# Nanobody mutations at the interface with a glutaredoxin domain-containing protein

The target is a glutaredoxin domain-containing protein from Bacillales.

Target sequence: MAQAIVYSSTNCGFCKQLKTYLEEQNISYDERNIDENEAYREELARLGMMSVPLTLIGEKQILGFNPNRIKKALAALEAAE

Starting nanobody, numbered sequentially along the chain: QVQLQESGGGLVQAGGSLRLSCAASGSTDGFYSAGWYRQAPGKEREFVAGILWSGITFYADSVKGRFTISRDNDTVYLQMNSLKPEDTAVYYCAARYPSEDEDVSLVLYWGQGTQVTVSS

Co-folded model of the target and the binder:
């Protein structure tokens, strides 16, 4: 199971920065591109989060490109395991 | 500092229409995302509709087919058709702009709210 779920859009600068960061840190993720599948847009709407990128790690929801919050969320997930 | 101002609320009979506007000031950049939330008495604030910089739109299930979000430059609109008493709420404009803080984040700004009342 991937460590993170990433909601993204095509031609999204912050989405590119986020993915580059995750890959450089060897953090596994599943990408959900909202341009490619309307179901992913519906998922974002149900979360009340109509912006990208959105990173889900455990129960944490991280909007934008925020490495410090990603590190904290992964540390918290590891502690709960 | 971004300031958001809603307008267009009011009293309308069920089945009627209203158009809300949200004007942004104090920013040199356009919004990254913007949208509308609403709060009825005794309930938590809920998402209504949103629009991204790219023009992609999002809608809550309860308003799909009746409400349309759109933009013109820094102004965001919500066209509300086929209004129901259940749509009665204070409607808040919200917009997110990129932050230049240590970790790039999307800073959320809220408007003051505009009352929509739908009578039966």
């Amino acid at each position: 199971m991937a460590q993170a779920i990433v909601y993204s859009s095509t031609n999204c600068g912050f989405c590119k920065q986020l993915k580059t960061y995750l890959e450089e840190q060897n953090i596994s993720y599943d990408e959900r591109n909202i341009d490619e599948n309307e179901a992913y847009r519906e998922e974002l709407a149900r979360l009340g989060m109509m912006s990208v990128p959105l990173t889900l790690i455990g129960e944490k929801q991280i909007l934008g490109f925020n490495p410090n919050r990603i590190k904290k969320a992964l540390a918290a997930l590891e502690a709960a395991e | 500092q971004v300031q958001l101002q809603e307008s267009g609320g009011g009293l309308v009979q069920a089945g009627g229409s209203l158009r809300l506007s949200c004007a942004a000031s104090g920013s040199t950049d356009g919004f990254y995302s913007a949208g509308w939330y609403r709060q009825a008495p005794g309930k938590e604030r809920e998402f209504v509709a949103g629009i991204l910089w790219s023009g992609i739109t999002f809608y809550a299930d309860s308003v799909k087919g009746r409400f349309t979000i759109s933009r013109d430059n820094d102004t965001v609109y919500l066209q509300m058709n086929s209004l129901k008493p259940e749509d009665t709420a204070v409607y808040y404009c919200a917009a997110r702009y990129p932050s230049e803080d240590e970790d790039v984040s999307l800073v959320l700004y809220w408007g003051q709210g505009t009352q929509v009342t739908v009578s039966s």

All structures here are computed, so every effect on binding is a prediction, not a measurement.

## CDR3 and CDR1 around target Phe14

The first mutant, Asp103Tyr/Leu106Trp in the binder's CDR3, is predicted to weaken binding greatly. In the starting design, Asp103 rests against target Asn66, Pro67 and Asn68 and hydrogen-bonds to the last, while Leu106 lies against target Phe14, Leu63 and Gly64. The mutant cannot be placed reliably on the target, perhaps because these sites lack room for large rings. The starting sequence remains the working design.

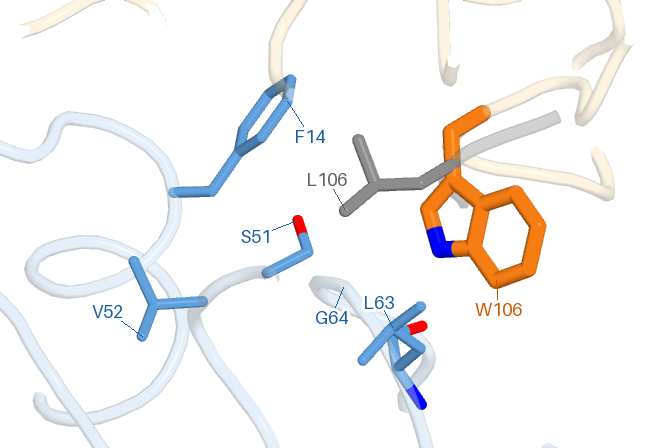
Leu106Trp overlaid on the earlier pose near target Phe14, Leu63 and Gly64, with the old side chain gray, the new one orange and target residues blue. The close-ups each come from a single predicted structure, whose polar contacts are dashed; the text follows the consensus of the predictions, so the two can differ.

Tyr32Trp/Val104Ile, spanning CDR1 and CDR3, also weakens predicted binding sharply. Binder Tyr32 and Val104 both touch target Phe14, and they hydrogen-bond to the backbones of target Val52 and Phe65, respectively. Both replacements are larger and may crowd this patch, although no dependable complex is available to show it.

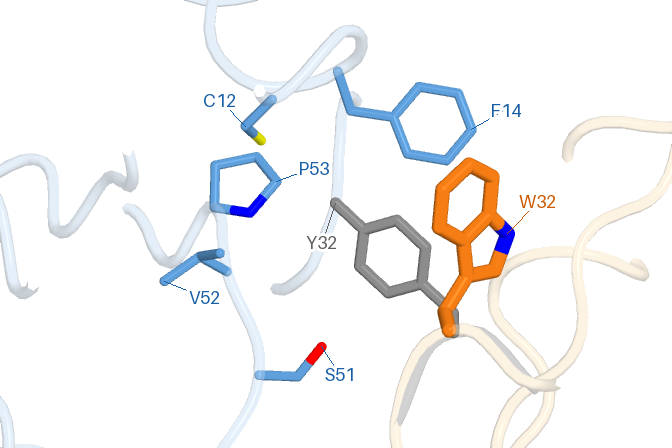
Tyr32Trp superimposed on the earlier pose beside target Phe14 and Val52.

At the same positions, Tyr32His/Val104Thr is predicted to strengthen binding and becomes the working design. His32 keeps the Phe14 contact and the bond to the target's Val52 backbone with a smaller polar ring. Thr104 gives up valine's contacts and only grazes target Asn66, against which binder Asp103 no longer packs. Binder Ser105 now meets target Phe65 and bonds to its backbone. This rearrangement may help, but neither mutation can be credited alone.

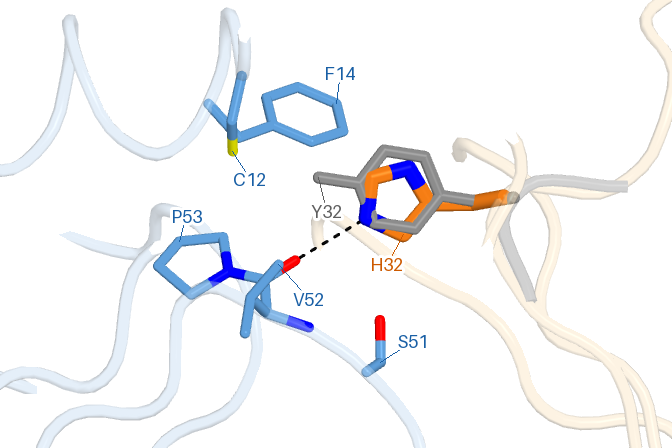
Tyr32His with target Phe14, Ser51 and Val52.

## The surface around target Arg41 and Met50

Ile56Val/Ala94Leu, in CDR2 and CDR3, brings a large predicted weakening and is dropped. Binder Ile56 spans target Ile34 and Arg41, whereas the shorter valine reaches only Arg41. Leu94 gains contact with target Met50, which alanine scarcely reaches. The lost hydrophobic contact or the added bulk at the base of CDR3 may outweigh that gain.

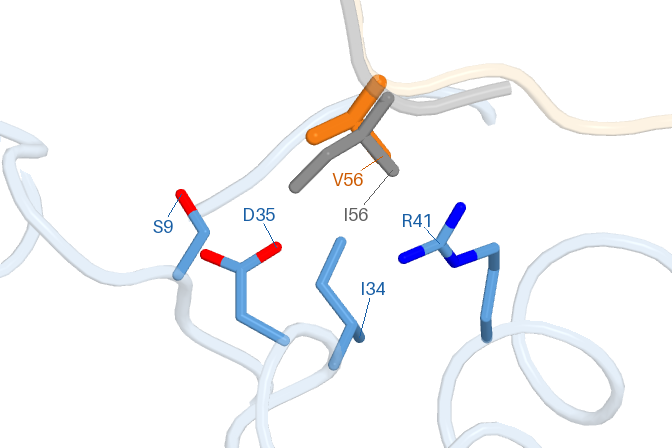
Ile56Val beside target Ile34, Asp35 and Arg41.

With Gly35Pro/Leu52Val, in CDR1 and CDR2, binding is predicted to weaken severely, and no credible binding mode emerges. Both original residues lightly brush target Met50, and binder Leu52 also skims Ile34, Ser51 and Val52 on the target. Such faint contacts explain little. Proline restricts the backbone and removes an amide hydrogen, so it may disturb the nanobody itself.

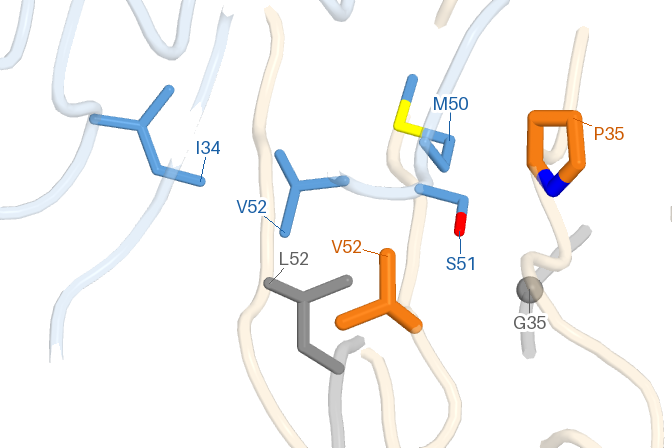
Gly35Pro/Leu52Val near target Ile34, Met50, Ser51 and Val52.

Gly35Arg/Leu52Pro is likewise predicted to weaken binding greatly, leaving the complex uncertain. Arginine puts a long, charged side chain near target Met50, where glycine has none, and proline could distort CDR2. Either might account for the result.

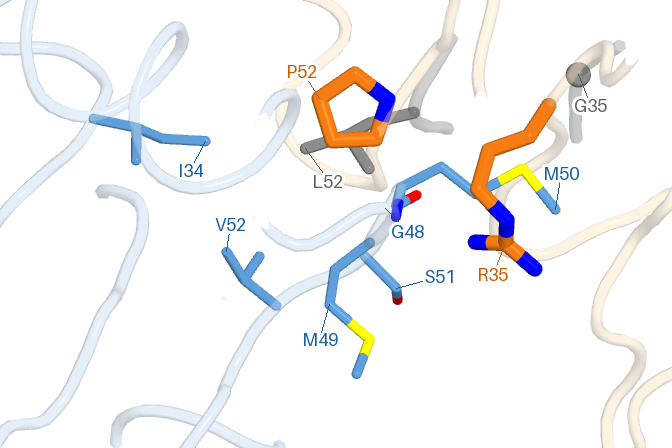
Gly35Arg/Leu52Pro overlaid on the earlier pose near target Ile34 and Gly48 through Val52.

## Hydrogen-bond sites at target Ser51 and Phe65

The CDR1 mutant His32Phe/Ser33Lys has much weaker predicted binding and no reliable placement. In the working design, Ser33 hydrogen-bonds to target Ser51 and the Met50 backbone, while His32 bonds to the backbone of target Val52. Phenylalanine's ring cannot make that bond, and lysine is far longer than serine, so the pair probably disrupts a close polar fit.

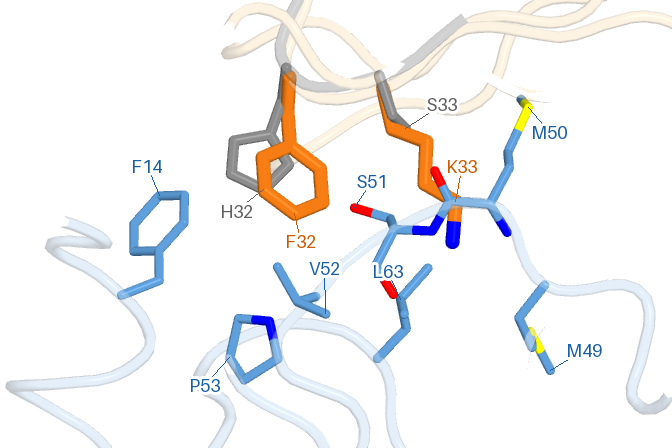
His32Phe/Ser33Lys placed on the earlier pose near target Phe14, Met50, Ser51 and Val52.

Tyr59Asn/Ser105Val, in CDR2 and CDR3, is predicted to weaken binding substantially. Binder Tyr59 hardly reaches target Ala45, but Ser105 sits against target Phe65 and bonds to its backbone. Exchanging serine's hydroxyl for a branched nonpolar group is a plausible cause, although the mutant's geometry is too uncertain to confirm it.

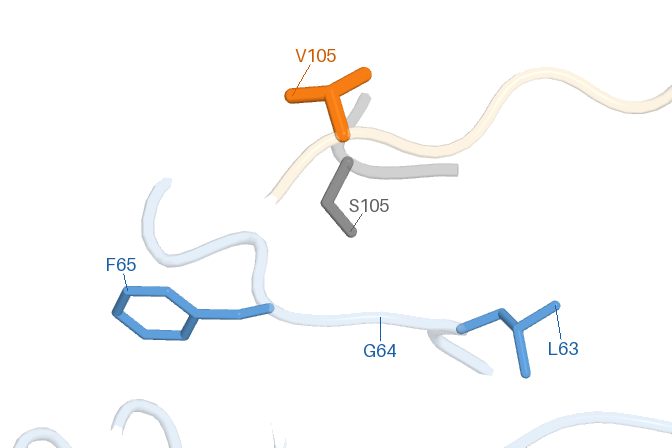
Ser105Val superimposed on the earlier pose beside target Leu63, Gly64 and Phe65.

## CDR2 and CDR3 near target Met50

Phe58Leu/Ser99Thr strengthens predicted binding, and both mutations enter the working design. In CDR2, Phe58 contacts target Ile34, Arg41 and Leu44, while Leu58 keeps Arg41 and trades the others for Met50. Leucine may fit better against the flexible, nonpolar methionine. CDR3 position 99 has no persistent target contact before or after, though an indirect contribution remains possible.

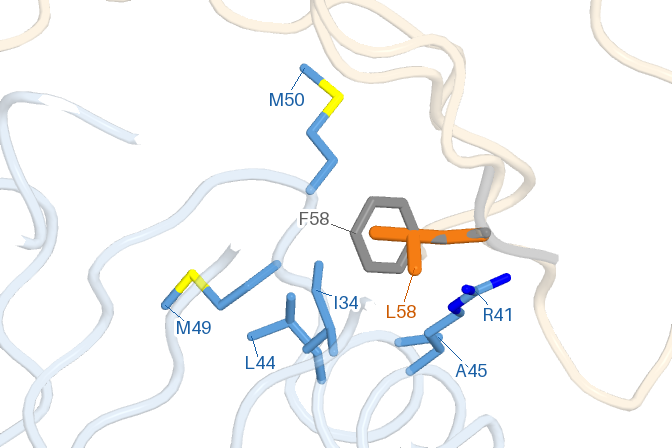
Phe58Leu among target Ile34, Arg41, Leu44 and Met50.

In CDR3, Arg96Tyr/Thr104Val is predicted to strengthen binding further and is carried forward. Arg96 contacts only target Leu63, whereas Tyr96 also covers Met50 and Ser51, suggesting that an uncharged ring suits this largely nonpolar patch. The restored Val104 only skims target Phe65 and Asn66. Elsewhere, binder Ser105 gains a backbone-to-backbone hydrogen bond with Phe65, while binder Ser33 loses its packing against Met50 and Asp103 its bond to target Asn68. The two mutations' contributions cannot be separated.

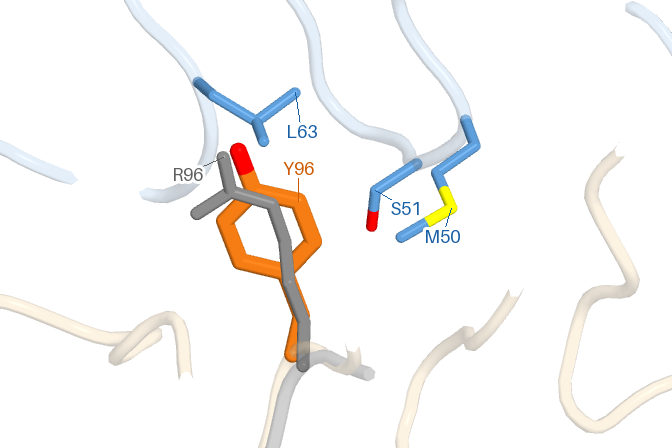
Arg96Tyr with target Met50, Ser51 and Leu63.

## The interface rim and neighboring loop contacts

Tyr59Arg/Asp103Glu leaves predicted binding about the same and is not adopted. Binder position 59 grazes target Ala45 with either side chain. Glu103 keeps aspartate's charge and its faint contacts with target Phe65 through Pro67, adding a light touch on Asn68. Such loose contacts may explain why these replacements are tolerated.

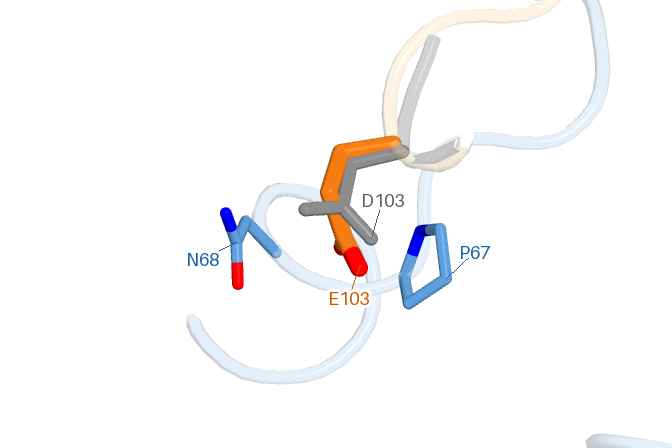
Asp103Glu near target Pro67 and Asn68.

Ser33Ile/Ile56Thr is predicted to weaken binding drastically and yields no trustworthy complex. Isoleucine removes the hydroxyl from binder position 33, which hydrogen-bonds to target Met50 and Ser51. Threonine shortens position 56 and makes it more polar where it meets target Ile34, Asp35 and Arg41. Each swap appears to run against the local chemistry.

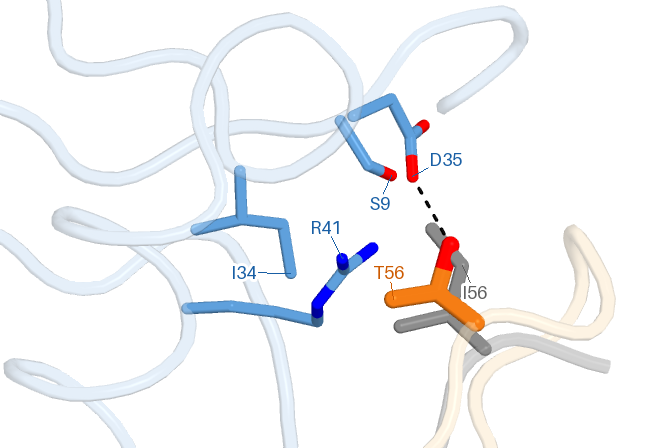
Ile56Thr beside target Ile34, Asp35 and Arg41.

For Pro98Ala/Glu102Asp in CDR3, predicted binding is essentially unchanged, and the working design stands. Ala98 retains proline's contact with target Phe14, so a small nonpolar group may suffice there. Binder position 102 stays acidic and peripheral, brushing target Phe65 and now also Pro67.

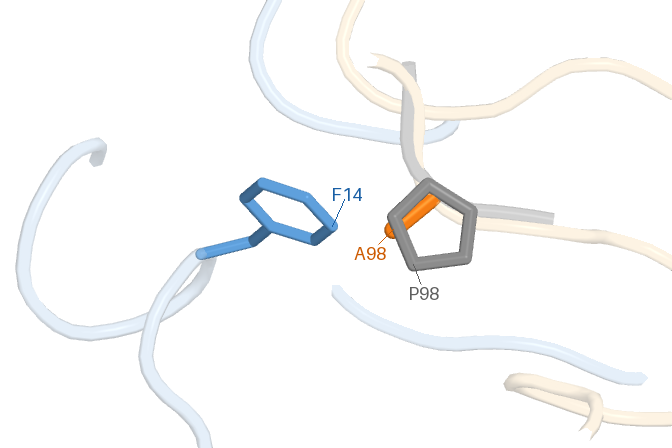
Pro98Ala next to target Phe14.

## CDR3 along target Leu63 to Pro67

Tyr96Trp/Ser105Asp greatly weakens predicted binding, with no well-defined binding mode. Tryptophan may be too large for the space that binder Tyr96 fills among target Met50, Ser51 and Leu63. Ser105 lies against target Phe14 and Phe65 and bonds to the latter's backbone. Aspartate would bring a negative charge beside these aromatic residues and remove a hydrogen-bond donor.

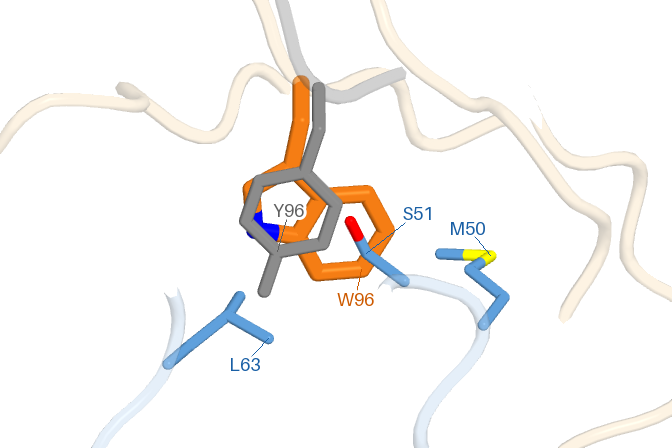
Tyr96Trp among target Met50, Ser51 and Leu63.

Leu52Asn/Asp103Tyr is also predicted to weaken binding by a wide margin and cannot be positioned with confidence. Both original binder residues touch the target only lightly, so their contacts do not explain the loss. Tyr103 has now appeared in two unfavorable pairs while Glu103 is tolerated, hinting that charge or shape matters there.

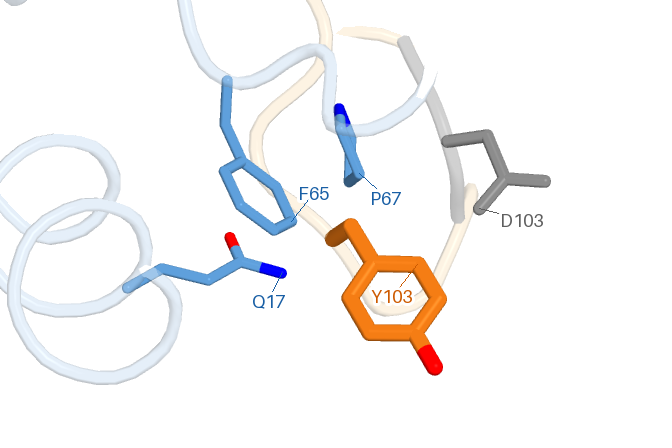
Asp103Tyr overlaid on the earlier pose near target Gln17, Phe65 and Pro67.

## Binder position 35 opposite target Met50

Gly35Gln/Leu106Phe is predicted to weaken binding greatly, despite new contacts. Gln35 bonds to the target's Met50 backbone, and Phe106 adds target Pro53 and Leu63 to leucine's contacts with Phe14 and Gly64. Binder Leu58 and Ser105 also gain target Leu44 and Gly64, respectively. However, binder Tyr37 loses Met50, Ile56 loses target Ile34, and the salt bridge from binder Asp61 to target Arg46 breaks. Added bulk may shift the nanobody away from these interactions.

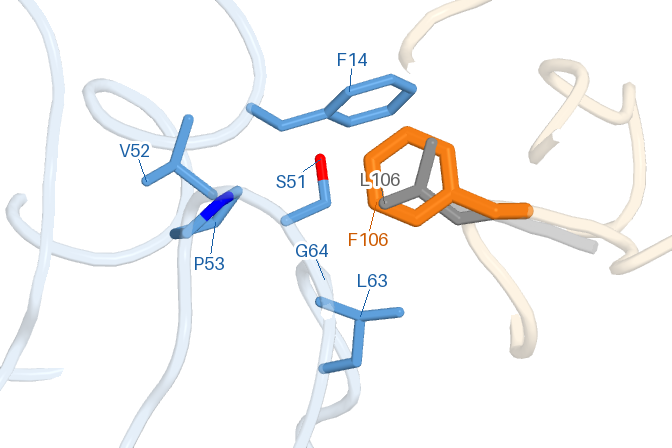
Leu106Phe among target Phe14, Pro53, Leu63 and Gly64.

With Gly35Ile/Tyr59Leu, predicted binding again weakens sharply, and the working design is kept. Ile35 only grazes target Met50, and Leu59 makes no lasting contact. Binder Leu52 gains Met50 and Leu58 gains target Glu42 and Ala45, but the same Tyr37, Ile56 and Asp61 interactions disappear. The shared losses suggest that a side chain at binder position 35 displaces the interface, although no mutant changes it alone.

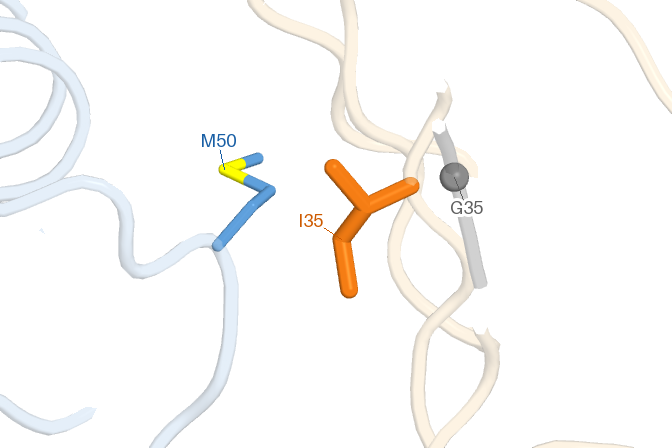
Gly35Ile next to target Met50.

## The final design and what the target favors

The best design carries Tyr32His/Phe58Leu/Arg96Tyr/Ser99Thr, with position 104 back at its original valine. Together, these mutations are predicted to strengthen binding greatly over the starting nanobody, and the interface is modeled with confidence.

Final sequence: QVQLQESGGGLVQAGGSLRLSCAASGSTDGFHSAGWYRQAPGKEREFVAGILWSGITLYADSVKGRFTISRDNDTVYLQMNSLKPEDTAVYYCAAYYPTEDEDVSLVLYWGQGTQVTVSS

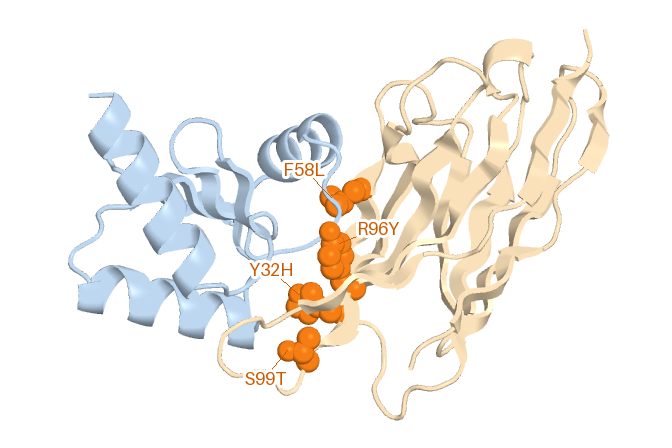
The final complex, with the target pale blue, the binder pale orange and the side chains that differ from the start as orange spheres.

The predictions favor compact polar binder residues facing the target's exposed backbone. His32 and Ser33 hydrogen-bond along target Met50 to Val52, and Ser105 bonds to target Phe65.

Around these, they favor nonpolar and aromatic side chains of matching size. Binder Pro98 and Leu106 meet target Phe14, and Trp53 covers target Cys12 and Val52. Binder Ile56 spans target Ile34 and Arg41, while binder Tyr37, Phe47, Leu58 and Tyr96 surround target Met50. The framework supplies complementary charges, pairing Asp61 with target Arg46 and Lys64 with target Glu42.

Because every mutant carries two changes, advice on single binder positions is an inference. The predictions favor keeping Gly35, Leu52 and Ile56, and avoiding tryptophan at 32, 96 or 106, phenylalanine at 32 or 106, tyrosine at 103, and charged or branched nonpolar replacements for Ser33 and Ser105. Modest changes at 98, 102 and 103 appear tolerated, whereas extra contacts bring no predicted benefit when they come with bulk that displaces the framework interactions.